How could a binder grip a patch of small helical side chains bordered by histidines, tyrosines and charges of both signs? That was the problem posed by this site on a DUF4440 domain-containing protein from Shewanella.

The target sequence was: MKPRKIVTLLTGLSLLFSAGQSSLLFAHGDEKHTTEPTAFIGMETAPAKRVQQFHQALKAGDEAIVKQLLTEDVLIYEGGNAERSLADYASHHMGADMAYLKNLTITLKEQQVKVVGDIAISTAISHATGEYKGKQIDSTAMETIVLSKQHDGSWKIIHIHWS

The starting nanobody was: EVQLLESGGGLVQPGGSLRLSCAASGRVTYFFRTAWFRQAPGKERELVSEILMATIIEYADSVKGRFTISRDNSKNTLYLQMNSLKPEDTAVYYCNAESFEGIKELEYWGQGTLVTVSS

Every structure and binding outcome here was computed, and none was measured. Numbering ran sequentially along each chain, following no antibody scheme. Each mutant was built on and compared with the reference, the best binder up to that point.

We began with Phe32→Tyr + Glu50→Tyr. Phe32, in CDR1, lay against target Ala96 and Lys133, while Glu50, in CDR2, salt-bridged target Lys135. The mutant was predicted to engage far less strongly than the reference. The binder sat differently, with Tyr32 at target Met43, Lys49 and Gln52, and Tyr50 unpartnered. Losing the salt bridge may have contributed.

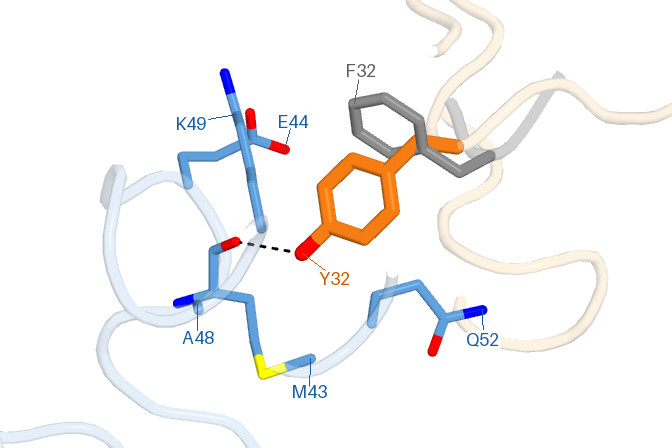
Phe32→Tyr near target Met43, Lys49 and Gln52, with the old binder overlaid on the new pose (old side chain gray, new orange, target blue). Throughout, dashed lines are the polar contacts of just the one model drawn; some don't hold up in repeat predictions, and the text doesn't count them.

Val28→Ile + Phe32→Gln + Leu52→Ala + Phe100→Leu spanned all three binding loops. On the target, Val28 touched His92, Phe32 touched Ala96 and Lys133, and Leu52 met Tyr132 and Lys135. Phe100, in CDR3, covered target Gly95, Ala96 and Ala99. Versus the reference, this was predicted to be much the weaker binder. No reliable pose emerged to explain why.

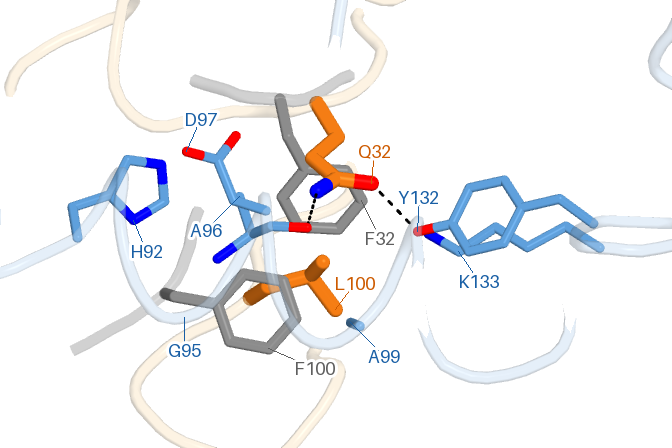
Phe100→Leu and Phe32→Gln with target Gly95, Ala96, Ala99 and Lys133.

Phe32→Ala alone removed the ring beside target Ala96 and Lys133. Predicted affinity rose, and this became the reference. Alanine only grazed target Ala96, suggesting that the ring had cost more in crowding than it repaid in contact.

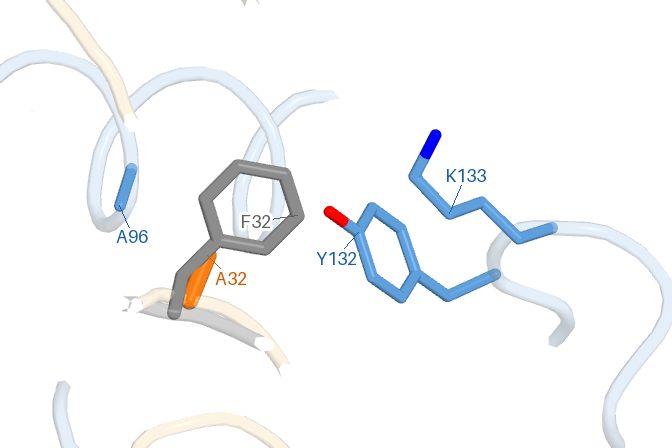
Phe32→Ala beside target Ala96, Tyr132 and Lys133.

Val28→Lys put a charge where CDR1 rested on target His92. Engagement was expected to be roughly preserved, so valine stayed. In a shifted pose, lysine paired with target Asp88, and its backbone hydrogen-bonded to His92. These gains perhaps just covered the cost of taking polar groups out of water.

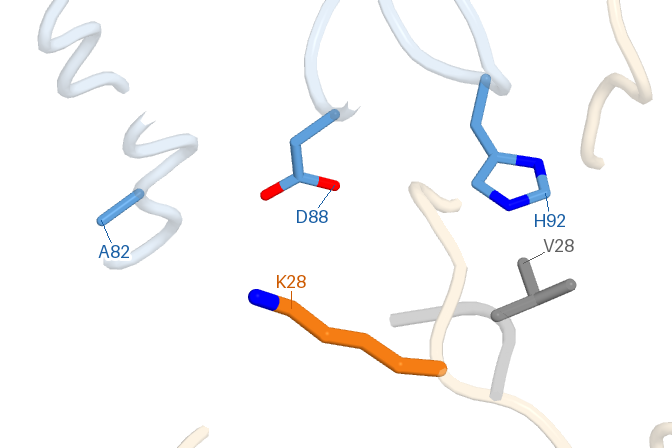
Val28→Lys with target Asp88 and His92.

Next came Met53→Lys + Ala54→Ile + Thr55→Val + Phe100→Leu. In CDR2, Met53 touched target Ala96 and Tyr100, and Ala54 and Thr55 bordered target Glu78, while binder Phe100 covered the helix. Modelled engagement was far weaker than the reference's. Lys53 salt-bridged target Glu78 and Asp97, but the pose moved, Leu100 missed target Ala99, and hydrogen bonds to target Gly79 and Ser91 disappeared. The new charge pairs apparently could not offset a poorer fit.

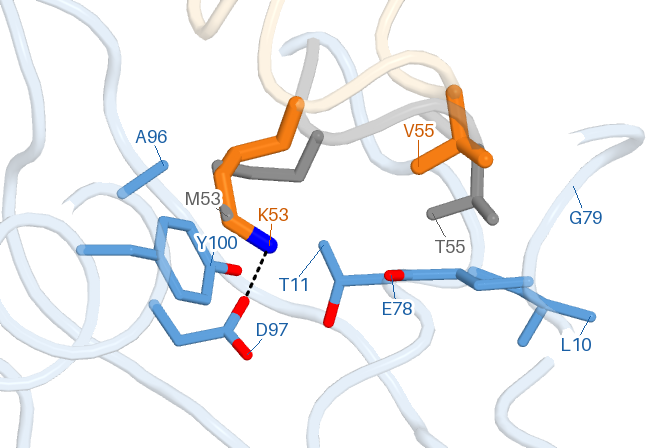
Met53→Lys and Thr55→Val near target Glu78, Asp97 and Tyr100.

Ala32→Gly + Phe100→Leu trimmed two side chains flanking target Ala96. Against the reference, this was computed to be a far weaker binder. Gly32 had no lasting contact, Leu100 again missed target Ala99, and the same hydrogen bonds vanished. The repetition pointed to leucine, although glycine's flexibility could also have mattered.

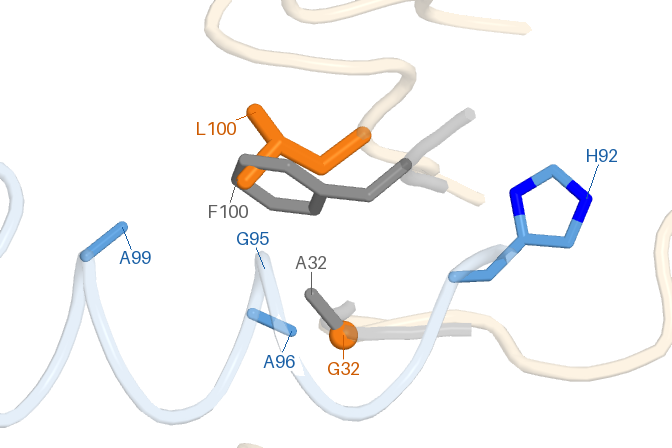
Phe100→Leu and Ala32→Gly with target Gly95, Ala96 and Ala99.

In Thr34→Leu + Ile103→Leu, the CDR1 threonine had no steady partner, and the CDR3 isoleucine brushed target Glu63 and Gly95. Predicted affinity was higher, and both substitutions were kept. Leu34 remained out of contact, Leu103 also skimmed target Met98, and binder Arg71 gained a hydrogen bond to target Asn81. The benefit may have come indirectly, through loop positioning.

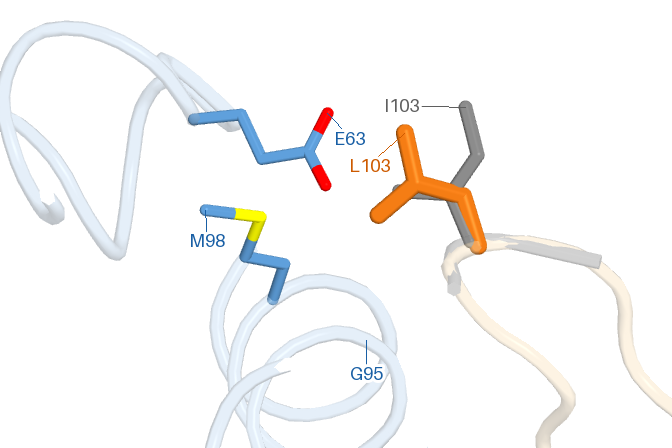
Ile103→Leu near target Glu63, Gly95 and Met98.

Arg33→Val removed a CDR1 positive charge near target Lys135. With valine, engagement was expected to hold about level, and the reference stood. The like-charge pairing disappeared and binder Tyr30 hydrogen-bonded to target Glu78, but neither apparently counted for much.

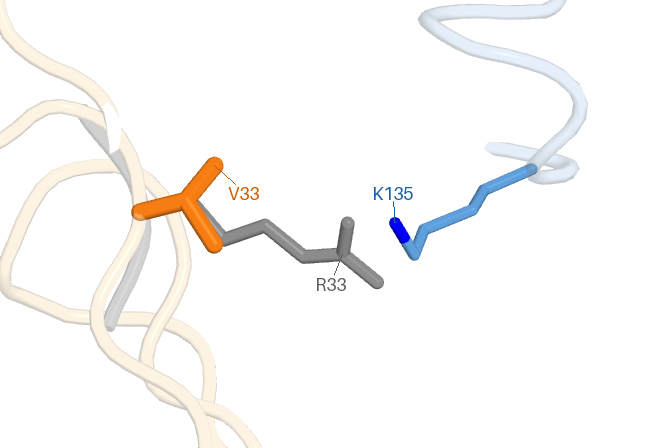
Arg33→Val with target Lys135.

Tyr30→Lys replaced the CDR1 ring lying against target Asn81, His92 and His93. This mutant was predicted to engage less strongly than the reference. Lysine salt-bridged target Glu78 and kept His93, but the binder shifted, losing hydrogen bonds to target Asn81 and Gly80. A flexible chain seemed a poor substitute for a broad ring.

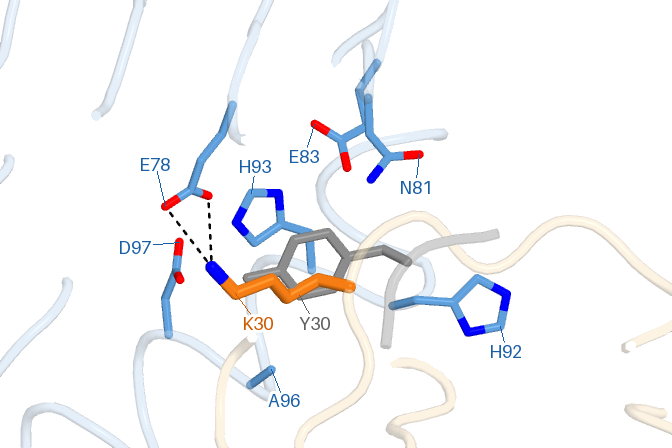
Tyr30→Lys among target Glu78, Asn81, His92 and His93.

Val28→Gln + Tyr30→His + Glu101→Asn + Glu105→Asp changed three residues around target His92, plus the CDR3 glutamate paired with target Lys133. Versus the reference, it was modelled as the weaker binder. Gln28, Asn101 and Asp105 preserved the old contacts, whereas His30 held only target His93, and binder Arg71 lost its hydrogen bond. The smaller ring was the likeliest cause, though it was not tested alone.

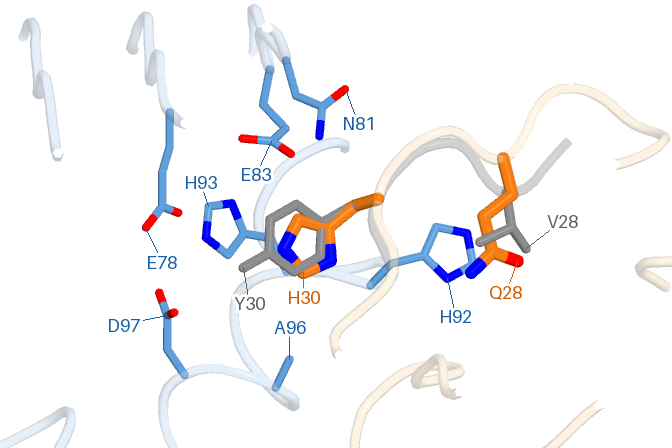
Tyr30→His and Val28→Gln near target Asn81, His92 and His93.

Tyr30→Gln + Ala32→Ile + Leu52→Ile + Phe100→Tyr altered both rings on the target helix, along with light contacts to target Ala96 and Lys135. Predicted affinity fell sharply. Binder Tyr100 kept phenylalanine's contacts, but the pose shifted, Gln30 held only target His92, and Ile32 pressed on target Ala96. Losing the ring at 30 and restoring bulk at 32 were both plausible causes.

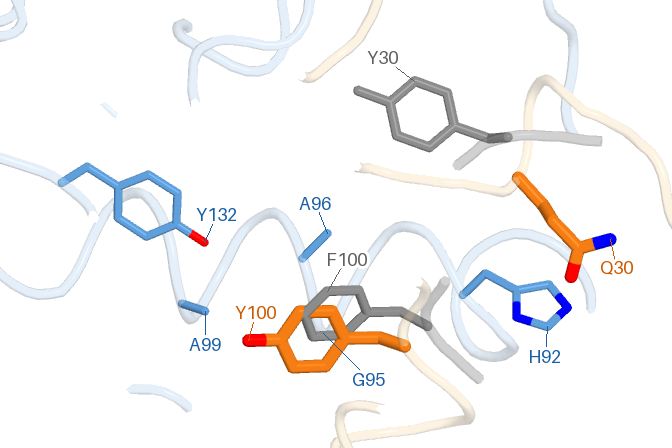
Phe100→Tyr and Tyr30→Gln near target His92, Ala96 and Ala99, with the old binder overlaid on the new pose.

Tyr30→Val offered target Asn81, His92 and His93 a small hydrophobic group in place of the ring. Engagement was expected to be impaired. Valine reached only Asn81, and the shifted binder lost the same hydrogen bonds as with lysine. Tyrosine's reach therefore seemed to help seat the loop.

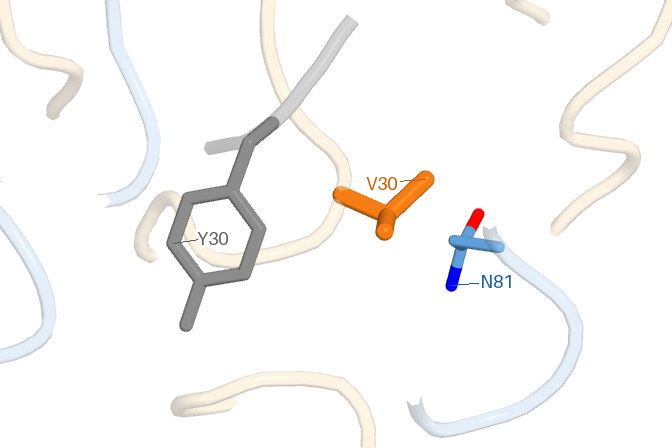
Tyr30→Val beside target Asn81, with the old binder overlaid on the new pose.

Met53→Tyr changed the CDR2 residue between target Ala96 and Tyr100. The mutant was computed to engage less strongly than the reference. Tyrosine kept target Tyr100 but lost Ala96 as the pose moved. Flexible methionine probably fitted this space better than a rigid ring.

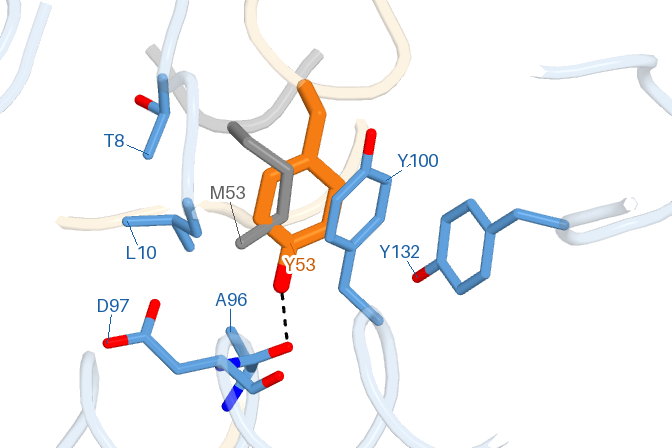
Met53→Tyr with target Ala96, Asp97 and Tyr100.

Phe100→Arg placed a charge over target Gly95, Ala96 and Ala99. Compared with the reference, this was the weaker binder in the prediction. Arginine missed Ala99 and approached target Lys133, while binder Gly102 lost its backbone hydrogen bond to target Ser91. Repulsion and poorer coverage of the helix probably both contributed.

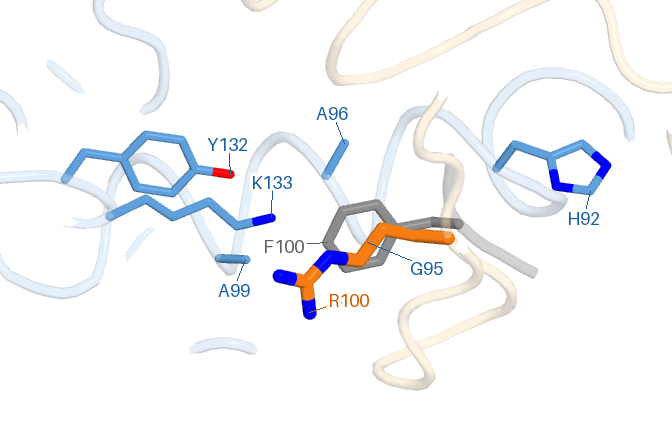
Phe100→Arg near target Gly95, Ala96, Ala99 and Lys133.

In Arg27→Gln + Leu52→Phe, the CDR1 arginine had no steady contact, and the leucine only grazed target Lys135. Predicted affinity was about the same, and neither substitution was kept. Gln27 brushed target His92, and Phe52 lay against target Tyr100, Tyr132 and Lys135. The contacts did not explain why broader packing brought no gain.

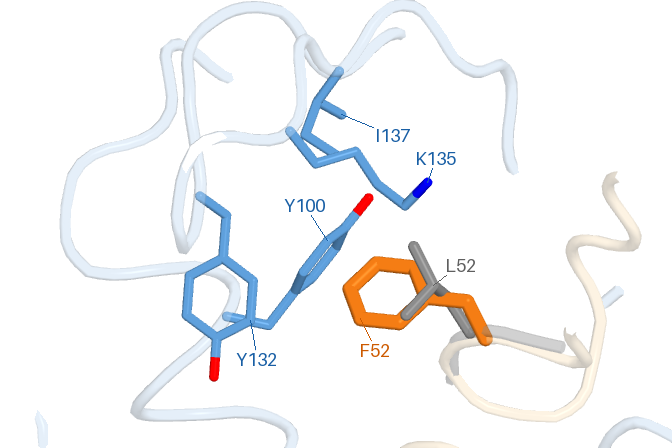
Leu52→Phe among target Tyr100, Tyr132 and Lys135.

Then came Val28→Thr + Thr29→Val + Glu50→Ile + Glu58→Asp. Val28 touched target His92, Thr29 grazed target Asn81, Glu50 salt-bridged target Lys135, and Glu58, also in CDR2, had no steady partner. Engagement was expected to be enhanced, and all four substitutions entered the reference. Val29 took over target His92 and Asp58 took over Lys135, leaving Thr28 and Ile50 out of contact. Binder Tyr30 and Glu98 gained hydrogen bonds to target Glu78 and Tyr132, respectively. The exchanges may have let the loops settle better, but no single substitution could be credited.

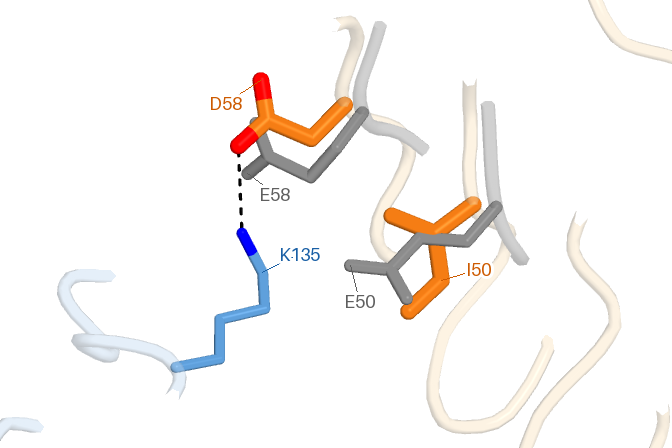
Glu58→Asp and Glu50→Ile with target Lys135.

Val29→Pro + Ala54→Gly changed residues resting on target His92 and Glu78, respectively. The mutant was predicted to engage less strongly than the reference. Proline kept His92, while glycine lost Glu78 and barely reached target Gly79. Either the missing methyl group or altered backbone flexibility could have been responsible.

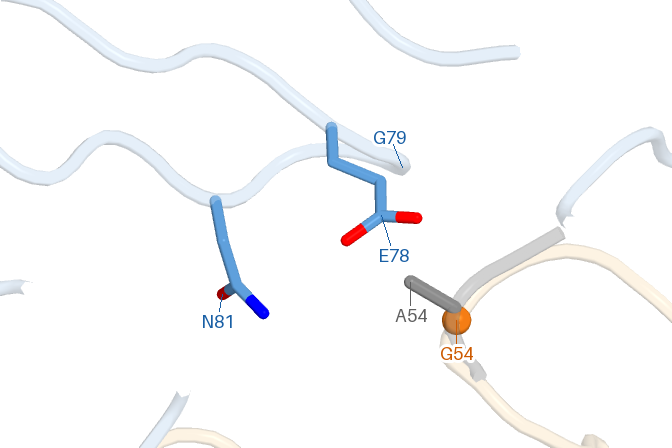
Ala54→Gly near target Glu78, Gly79 and Asn81.

In Leu52→Val + Glu98→Phe, the leucine had rested on target Tyr100, Tyr132 and Lys135, and the CDR3 glutamate had hydrogen-bonded to target Tyr132 and salt-bridged Lys133. Versus the reference, this was modelled as a far weaker binder. Val52 and Phe98 landed on target Gln52 and Lys49, away from the original site, suggesting that an anchor had been lost.

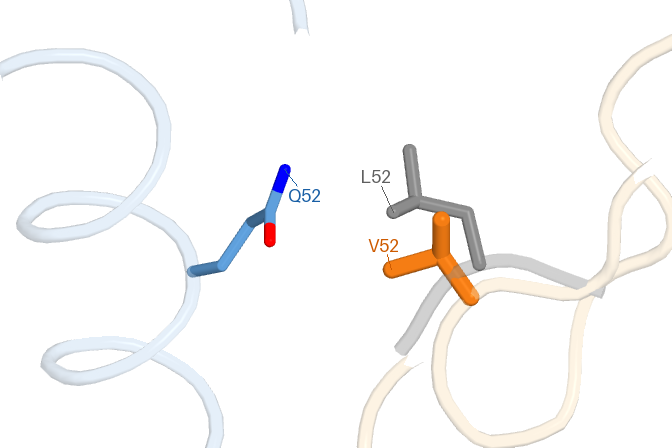
Leu52→Val beside target Gln52, with the old binder overlaid on the new pose.

The best design overall thus carried Val28→Thr + Thr29→Val + Phe32→Ala + Thr34→Leu + Glu50→Ile + Glu58→Asp + Ile103→Leu. It was predicted to bind far better than the start, through a confidently modelled interface.

Its sequence was: EVQLLESGGGLVQPGGSLRLSCAASGRTVYFARLAWFRQAPGKERELVSIILMATIIDYADSVKGRFTISRDNSKNTLYLQMNSLKPEDTAVYYCNAESFEGLKELEYWGQGTLVTVSS

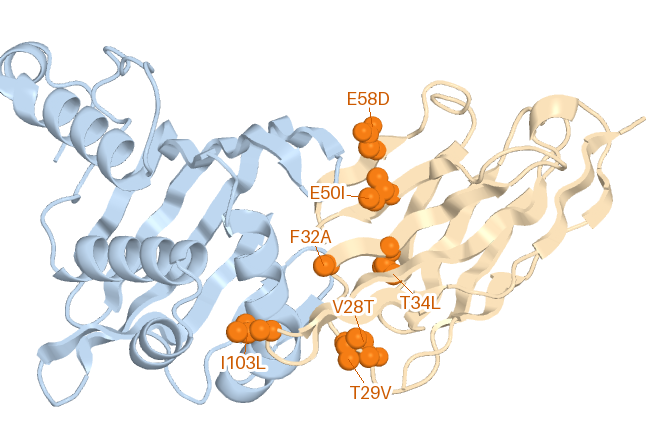
The final complex, with the target pale blue, the binder pale orange and side chains differing from the start as orange spheres.

So what did this target want? The predictions favored binder Phe100 over the small helical residues, Tyr30 spanning target Glu78, Asn81 and the histidines, and flexible Met53 between target Ala96 and Tyr100. Around these, they favored modest nonpolar side chains at binder positions 29, 52 and 54, although 52 tolerated phenylalanine, and a small alanine at 32. Acidic binder residues suited the lysines, with Asp58 facing target Lys135, and Glu98 and Glu105 facing target Lys133. Binder Asn73 and Gly102 added hydrogen bonds to the target backbone.

The predictions argued against giving up the rings at binder positions 30 and 100, placing a ring at 32 or 53, or bringing positive charge toward target Lys133. They also disfavored gaining a salt bridge at the expense of the packing and hydrogen bonds already in place.